The target is the chromate resistance protein from a Chloroflexota bacterium.

Target sequence: MATKWVTRESVRVDRVSSSWLILSFVDPDATLLYVPTDQVLAVAEQENAIPFDIPGVEMGHHGDECAFDAILRAHGPKDDEALAGVARIVRGADTPNKDLTPESRGLNSMANGFKRMAQAGGYDDRESIRRQWYVYNALYLACGGDAANLKDPM

Starting minibinder: MDFLELIKEIGLLDKLDEADDDSAMSFFNHQAIGEIKKYFEANGETLTKEEVRAIALKAYAEYEKRNQ

In silico complex, binder last:
Amino acid sequence: MATKWVTRESVRVDRVSSSWLILSFVDPDATLLYVPTDQVLAVAEQENAIPFDIPGVEMGHHGDECAFDAILRAHGPKDDEALAGVARIVRGADTPNKDLTPESRGLNSMANGFKRMAQAGGYDDRESIRRQWYVYNALYLACGGDAANLKDPM
Amino acid sequence: MDFLELIKEIGLLDKLDEADDDSAMSFFNHQAIGEIKKYFEANGETLTKEEVRAIALKAYAEYEKRNQ
Repeated sequence: MATKWVTRESVRVDRVSSSWLILSFVDPDATLLYVPTDQVLAVAEQENAIPFDIPGVEMGHHGDECAFDAILRAHGPKDDEALAGVARIVRGADTPNKDLTPESRGLNSMANGFKRMAQAGGYDDRESIRRQWYVYNALYLACGGDAANLKDPM
Repeated sequence: MDFLELIKEIGLLDKLDEADDDSAMSFFNHQAIGEIKKYFEANGETLTKEEVRAIALKAYAEYEKRNQ
């Protein structure tokens, strides 16, 4: 049975990258739901979906790590150094430690740009993730990933 | 309940306002669960983990709305 996942709408670095991770490496048949923040837990119960990147959930922030880290650890391929590299880049971009990697501050700046693009264009989170998809494909390959593992945008 | 006042009273509002858009959840998640639990315990209420999580989520939602 394909998995269902739910998070906060108006997606940014962690939720964009996590959506890419889920569909590319965890469950290509997953259903991803983006709802108002205060509805995430109710929708998770109604749809039997895994909530992510909200306070107090397993697939969220723990210590210095973000939801991408939690999802990779719990559901992703084990010992994948390329994905570990992407995780570090995302972690830096999505936490106060923006200089964790050379790429992290740049990714944070691009996330600000993508937010402004979505605001100007009036398009939804799924379209925003589709427009950002190739950024994460490129980061994966730059971290040593295999092009054969890439998926088309959601 | 006034969730923005709650965030202020548990000492997180200034930290959230200093965070950029992508760091706010990191700060909030790190401190809010424990601080909300302490706040209610000081008023004689012991909350379940589910109740604390629900309050934290509503509080974060109100913070997001303020910043729009």

Every structure and every effect on binding described here is a computational prediction, not a measurement.

## Round 1: D21F, A56G, L57I

Binder D21 forms a salt bridge with target K115, A56 rests on target P55, and L57 covers target T37, D38, L41 and I54. If D21F, A56G and L57I are applied together, predicted binding drops sharply. The variant cannot be placed reliably on the target, and no single mutation can be blamed.

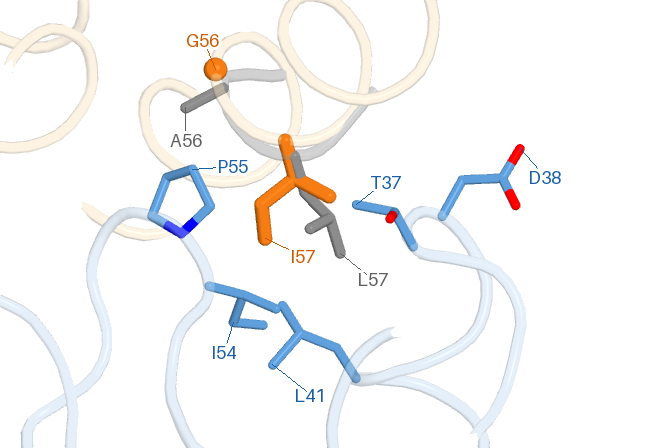
L57I and A56G near target L41, I54 and P55, with old side chains gray, new ones orange and target residues blue. Each close-up shows one of several predicted models, with close polar atoms joined by dashes; only those that persist from model to model count as bonds in the text.

## Round 2: S23I

Binder loop residue S23 lies against target T95 and P96, hydrogen-bonding to K98 and the T95 backbone. S23I is predicted to be detrimental to binding. Isoleucine keeps the packing, but its lack of a hydroxyl probably costs it. Nearby salt bridges also rearrange.

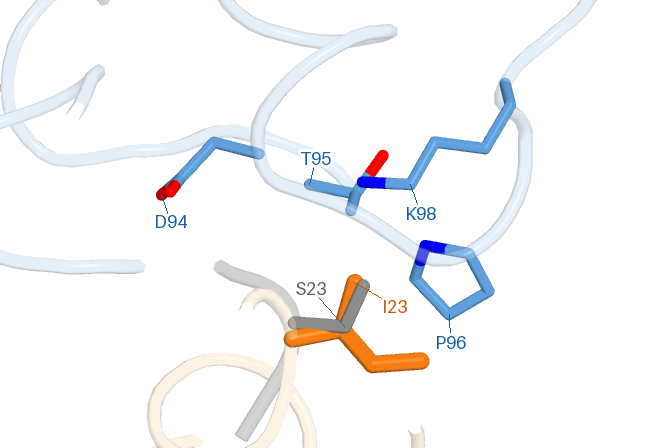
S23I beside target T95, P96 and K98.

## Round 3: L57M

Binder L57, in helix 5, sits against target T37, D38, L41 and I54. Variant L57M, modelled against the target, shows a large loss in affinity. Methionine trades target T37 for V40, suggesting that a longer, unbranched chain fits this patch poorly.

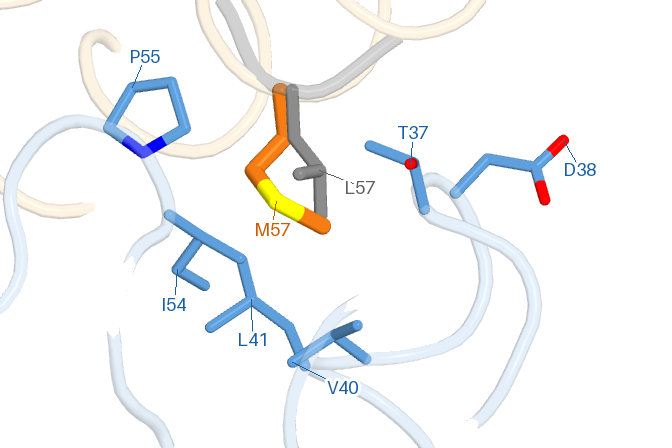
L57M among target T37, V40, L41 and I54.

## Round 4: D22N, F28Y

Binder D22 pairs with target R12 and hydrogen-bonds to N108, but lies near the target's acidic D94. Binder F28 touches target P55. Predicted binding with D22N and F28Y improves, and this variant becomes the incumbent.

N22 hydrogen-bonds to target R12, N108 and N112 and touches V13, while Y28 stays on P55. The neutral amide plausibly relieves repulsion from D94, though neither mutation is tested alone.

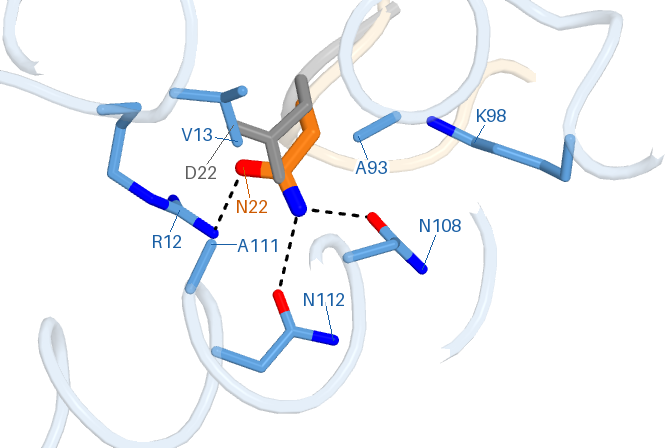
D22N among target R12, V13, N108 and N112.

## Round 5: L57V

Binder L57 now contacts target T37, L41 and I54. If L57V is applied, binding is expected to stay about flat, so the incumbent stands. Valine exchanges target L41 for P55, apparently an even trade for a smaller branched side chain.

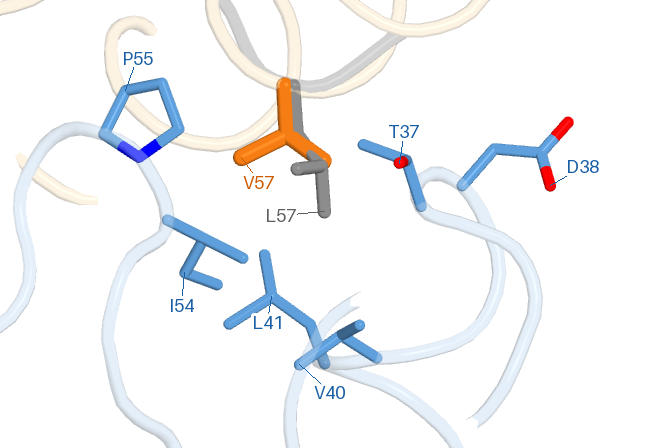
L57V near target T37, L41, I54 and P55.

## Round 6: Q31N

Binder Q31, in helix 4, has no lasting contact with the target. Q31N is predicted to be roughly neutral for binding and is not kept. Asparagine also stays unengaged, which probably explains the indifference.

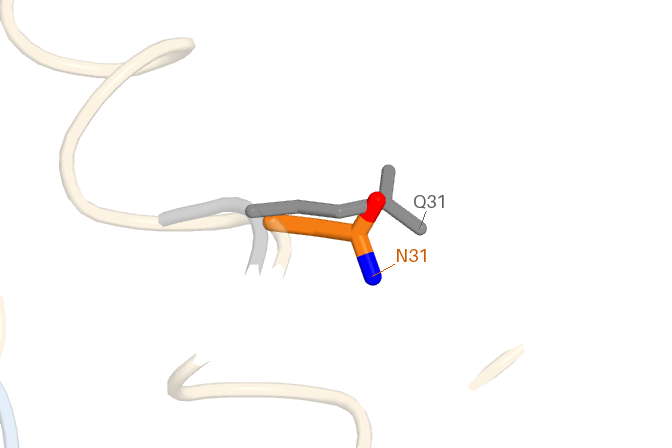
Q31N, with no target residue close enough to draw.

## Round 7: N29V, A61N

Binder N29 hydrogen-bonds to the backbones of target G56 and H61, while binder A61 fits against target T37 and D38. The variant with N29V and A61N shows a large computed loss in affinity. No dependable bound arrangement emerges. Losing the amide's hydrogen bonds or crowding the alanine site could each be responsible.

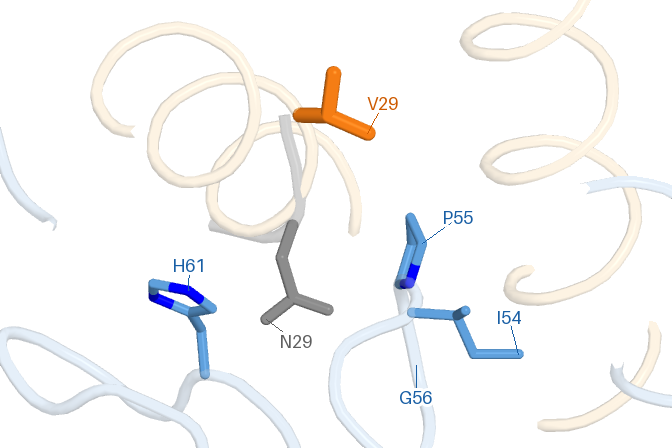
N29V beside target P55, G56 and H61.

## Round 8: N22W, A54L

Binder N22 hydrogen-bonds to target R12, N108 and N112, whereas binder A54 only grazes target L41. Modelled binding with N22W and A54L worsens greatly.

W22 leans on target R12, N112 and K115, with only a backbone hydrogen bond to R12, and neighbouring salt bridges to target K98 and K115 vanish. L54 remains marginal. Tryptophan's bulk is the likelier cause, but it is not isolated.

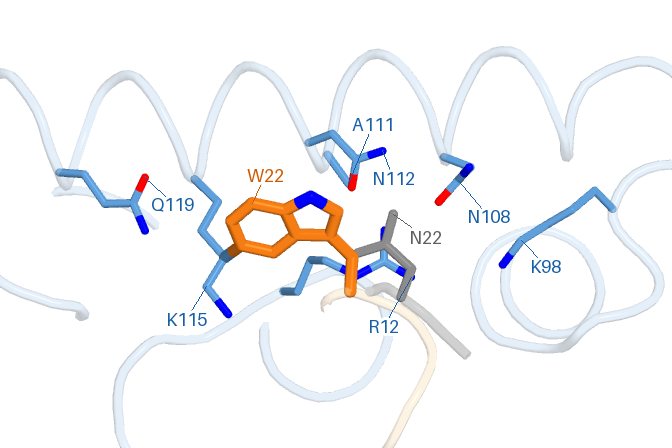
N22W near target R12, N108, N112 and K115.

## Round 9: Y28M, Q31N, L57V

Binder Y28 touches target P55, Q31 has no steady partner, and L57 meets target T37, L41 and I54. If Y28M, Q31N and L57V are applied, predicted binding goes up, and all three enter the incumbent.

M28 stays on P55, N31 remains free, and binder V57 adds P55 to leucine's contacts. Binder N29 shifts its hydrogen bonding to the target G63 backbone, and binder M25 and H30 pick up target H61 and G56, respectively. Since Q31N and L57V are each neutral alone, the gain may come from Y28M or from the combination.

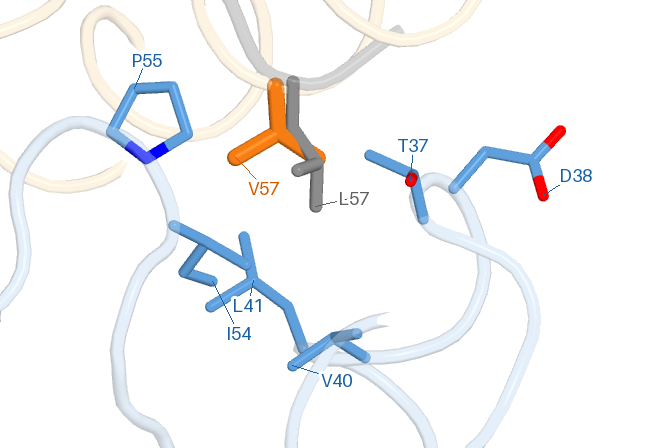
L57V against target T37, L41, I54 and P55.

## Round 10: D21N, N22S, E64K

Binder D21 brushes target N112, and N22 hydrogen-bonds to target N108 and N112. Binder E64 forms a salt bridge with target R8 and a hydrogen bond with T37. Together, D21N, N22S and E64K are predicted to be strongly detrimental to binding. The modelled complex is too uncertain to read. Lysine may repel R8, or serine may fall short of asparagine's partners.

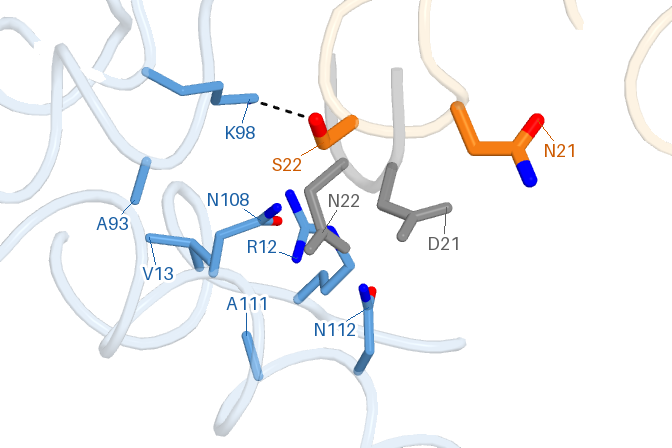
N22S and D21N near target K98, N108 and N112.

## Round 11: M28K

Binder M28, in helix 3, rests on target P55. Variant M28K gives a large predicted loss in affinity. Lysine gains a salt bridge to target D53 and a hydrogen bond to H61, but approaches the target's positive R8. Binder N22 also loses target V13, N108 and N112. The repulsion and the loosened loop seem to outweigh the new bonds.

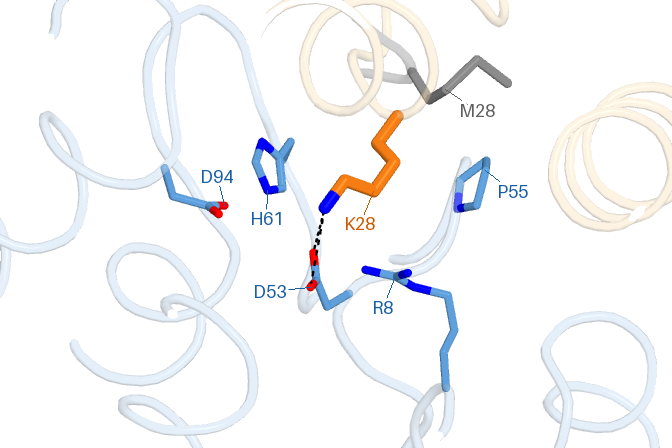
M28K among target R8, D53, P55 and H61.

## Round 12: A56G

Binder A56, in helix 5, sets its methyl against target P55. Computed binding with A56G improves, making this the incumbent. Glycine hardly reaches P55, and binder V57 leaves it too, but binder R53 gains contact with target V57 and a hydrogen bond to the target G56 backbone. Removing the methyl may let the helix settle more favorably. The round 1 loss therefore probably involves its other mutations or its different background.

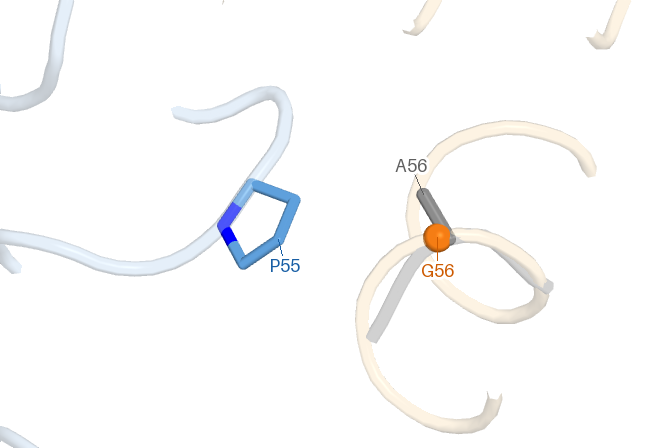
A56G next to target P55.

## Round 13: N22E

Binder N22 touches target V13 and hydrogen-bonds to N108 and N112. If N22E is applied, binding is expected to fall steeply. Glutamate pairs with target R12 and bonds to the V13 backbone, but abandons N108 and N112 and sits near target D94. Binder D21 loses its contacts too. As with the original aspartate, a salt bridge seems poor compensation for placing an acid beside D94.

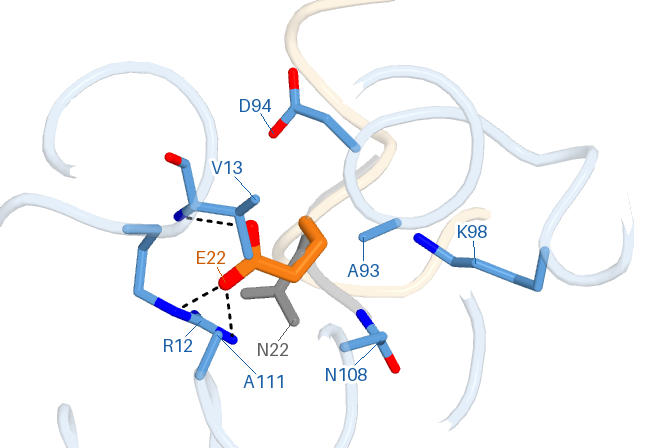
N22E among target R12, V13, D94 and N108.

## Round 14: M25V, F27W, R53S

Binder M25 nestles among target R8, I54, P55 and H61, F27 touches target P96, and R53 lies along target L41, G56 and V57. Together, M25V, F27W and R53S are predicted to harm binding severely. The binder finds no reliable placement. Shortening two well-engaged side chains may remove support, though the larger ring could also interfere.

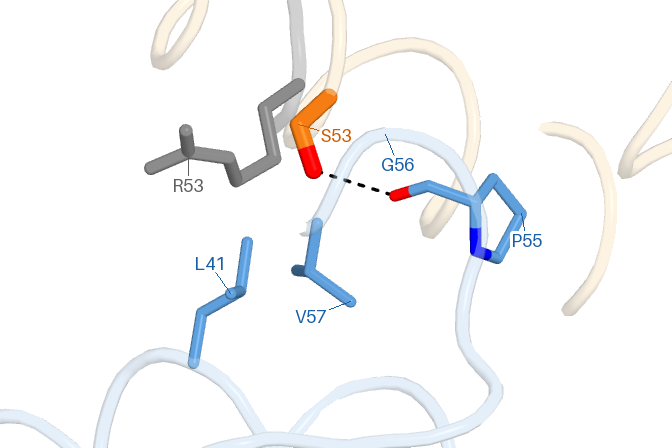
R53S near target L41, G56 and V57.

## Round 15: M25N, S26Q, N29L

Binder M25 contacts target R8, I54, P55 and H61, and S26 touches target T95. Binder N29 meets target H61 and bonds to the G63 backbone. The variant carrying M25N, S26Q and N29L shows a large modelled loss in affinity. Its contacts cannot be assigned with confidence. Making a packing residue polar and a hydrogen-bonding residue greasy may both hurt, and S26Q cannot be excluded.

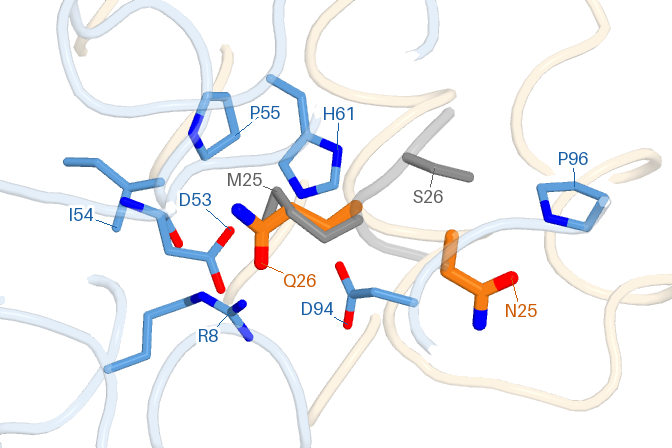
M25N and S26Q, laid onto the earlier design's pose, near target R8, I54, P55 and H61.

## Round 16: M25I, N29T

Binder M25 still spans target R8, I54, P55 and H61, while N29 engages target H61 and G63. Predicted binding with M25I and N29T worsens markedly. I25 no longer reaches R8, and T29 loses the G63 hydrogen bond, which passes to binder H30. Binder D21 and N22 shed contacts as well. These shorter, beta-branched residues may lack the reach needed, but their effects cannot be separated.

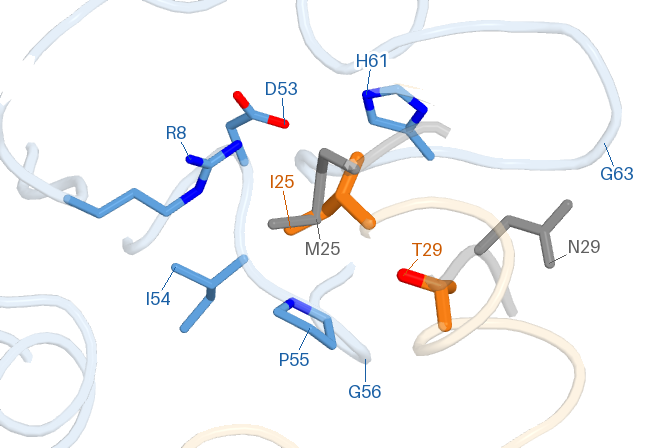
M25I and N29T near target R8, H61 and G63.

## Final design

The round 12 incumbent is the best overall. It carries D22N, F28M, Q31N, A56G and L57V, has a confidently modelled interface, and is predicted to bind far better than the start.

Final sequence: MDFLELIKEIGLLDKLDEADDNSAMSFMNHNAIGEIKKYFEANGETLTKEEVRAIGVKAYAEYEKRNQ

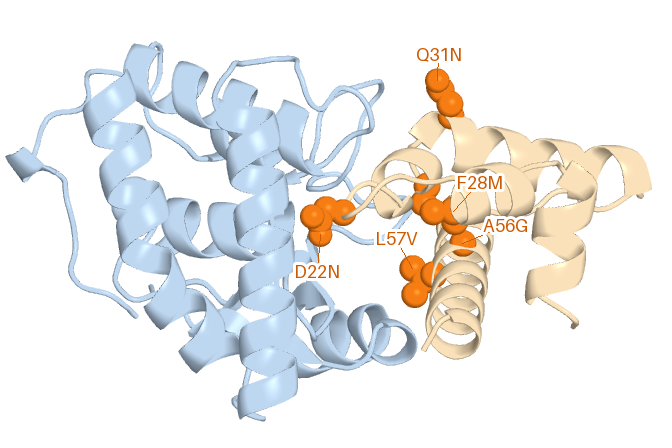
The final complex, with the target pale blue, the binder pale orange and side chains that differ from the start as orange spheres.

## What the predictions favor

In the binder's loop, the predictions favor asparagine at 22, a neutral hydrogen-bond partner for target N108 and N112. Serine is preferred to isoleucine at 23, beside target T95 and P96.

Around target P55 and H61, they favor methionines at binder 25 and 28 and asparagine at 29, although the evidence for 25 and 29 comes only from combined mutations.

Along helix 5, they favor glycine at 56 and valine or leucine at 57, the latter facing target T37, L41 and I54. Binder R53 along target G56, the small A61 against target T37 and D38, and E64 paired with target R8 look worth keeping, though none is tested alone.

The changes to avoid are an acid, and probably bulk, at binder 22, lysine at 28 and methionine at 57. On this target, a new salt bridge is not predicted to pay when it brings like charges together and displaces existing hydrogen bonds.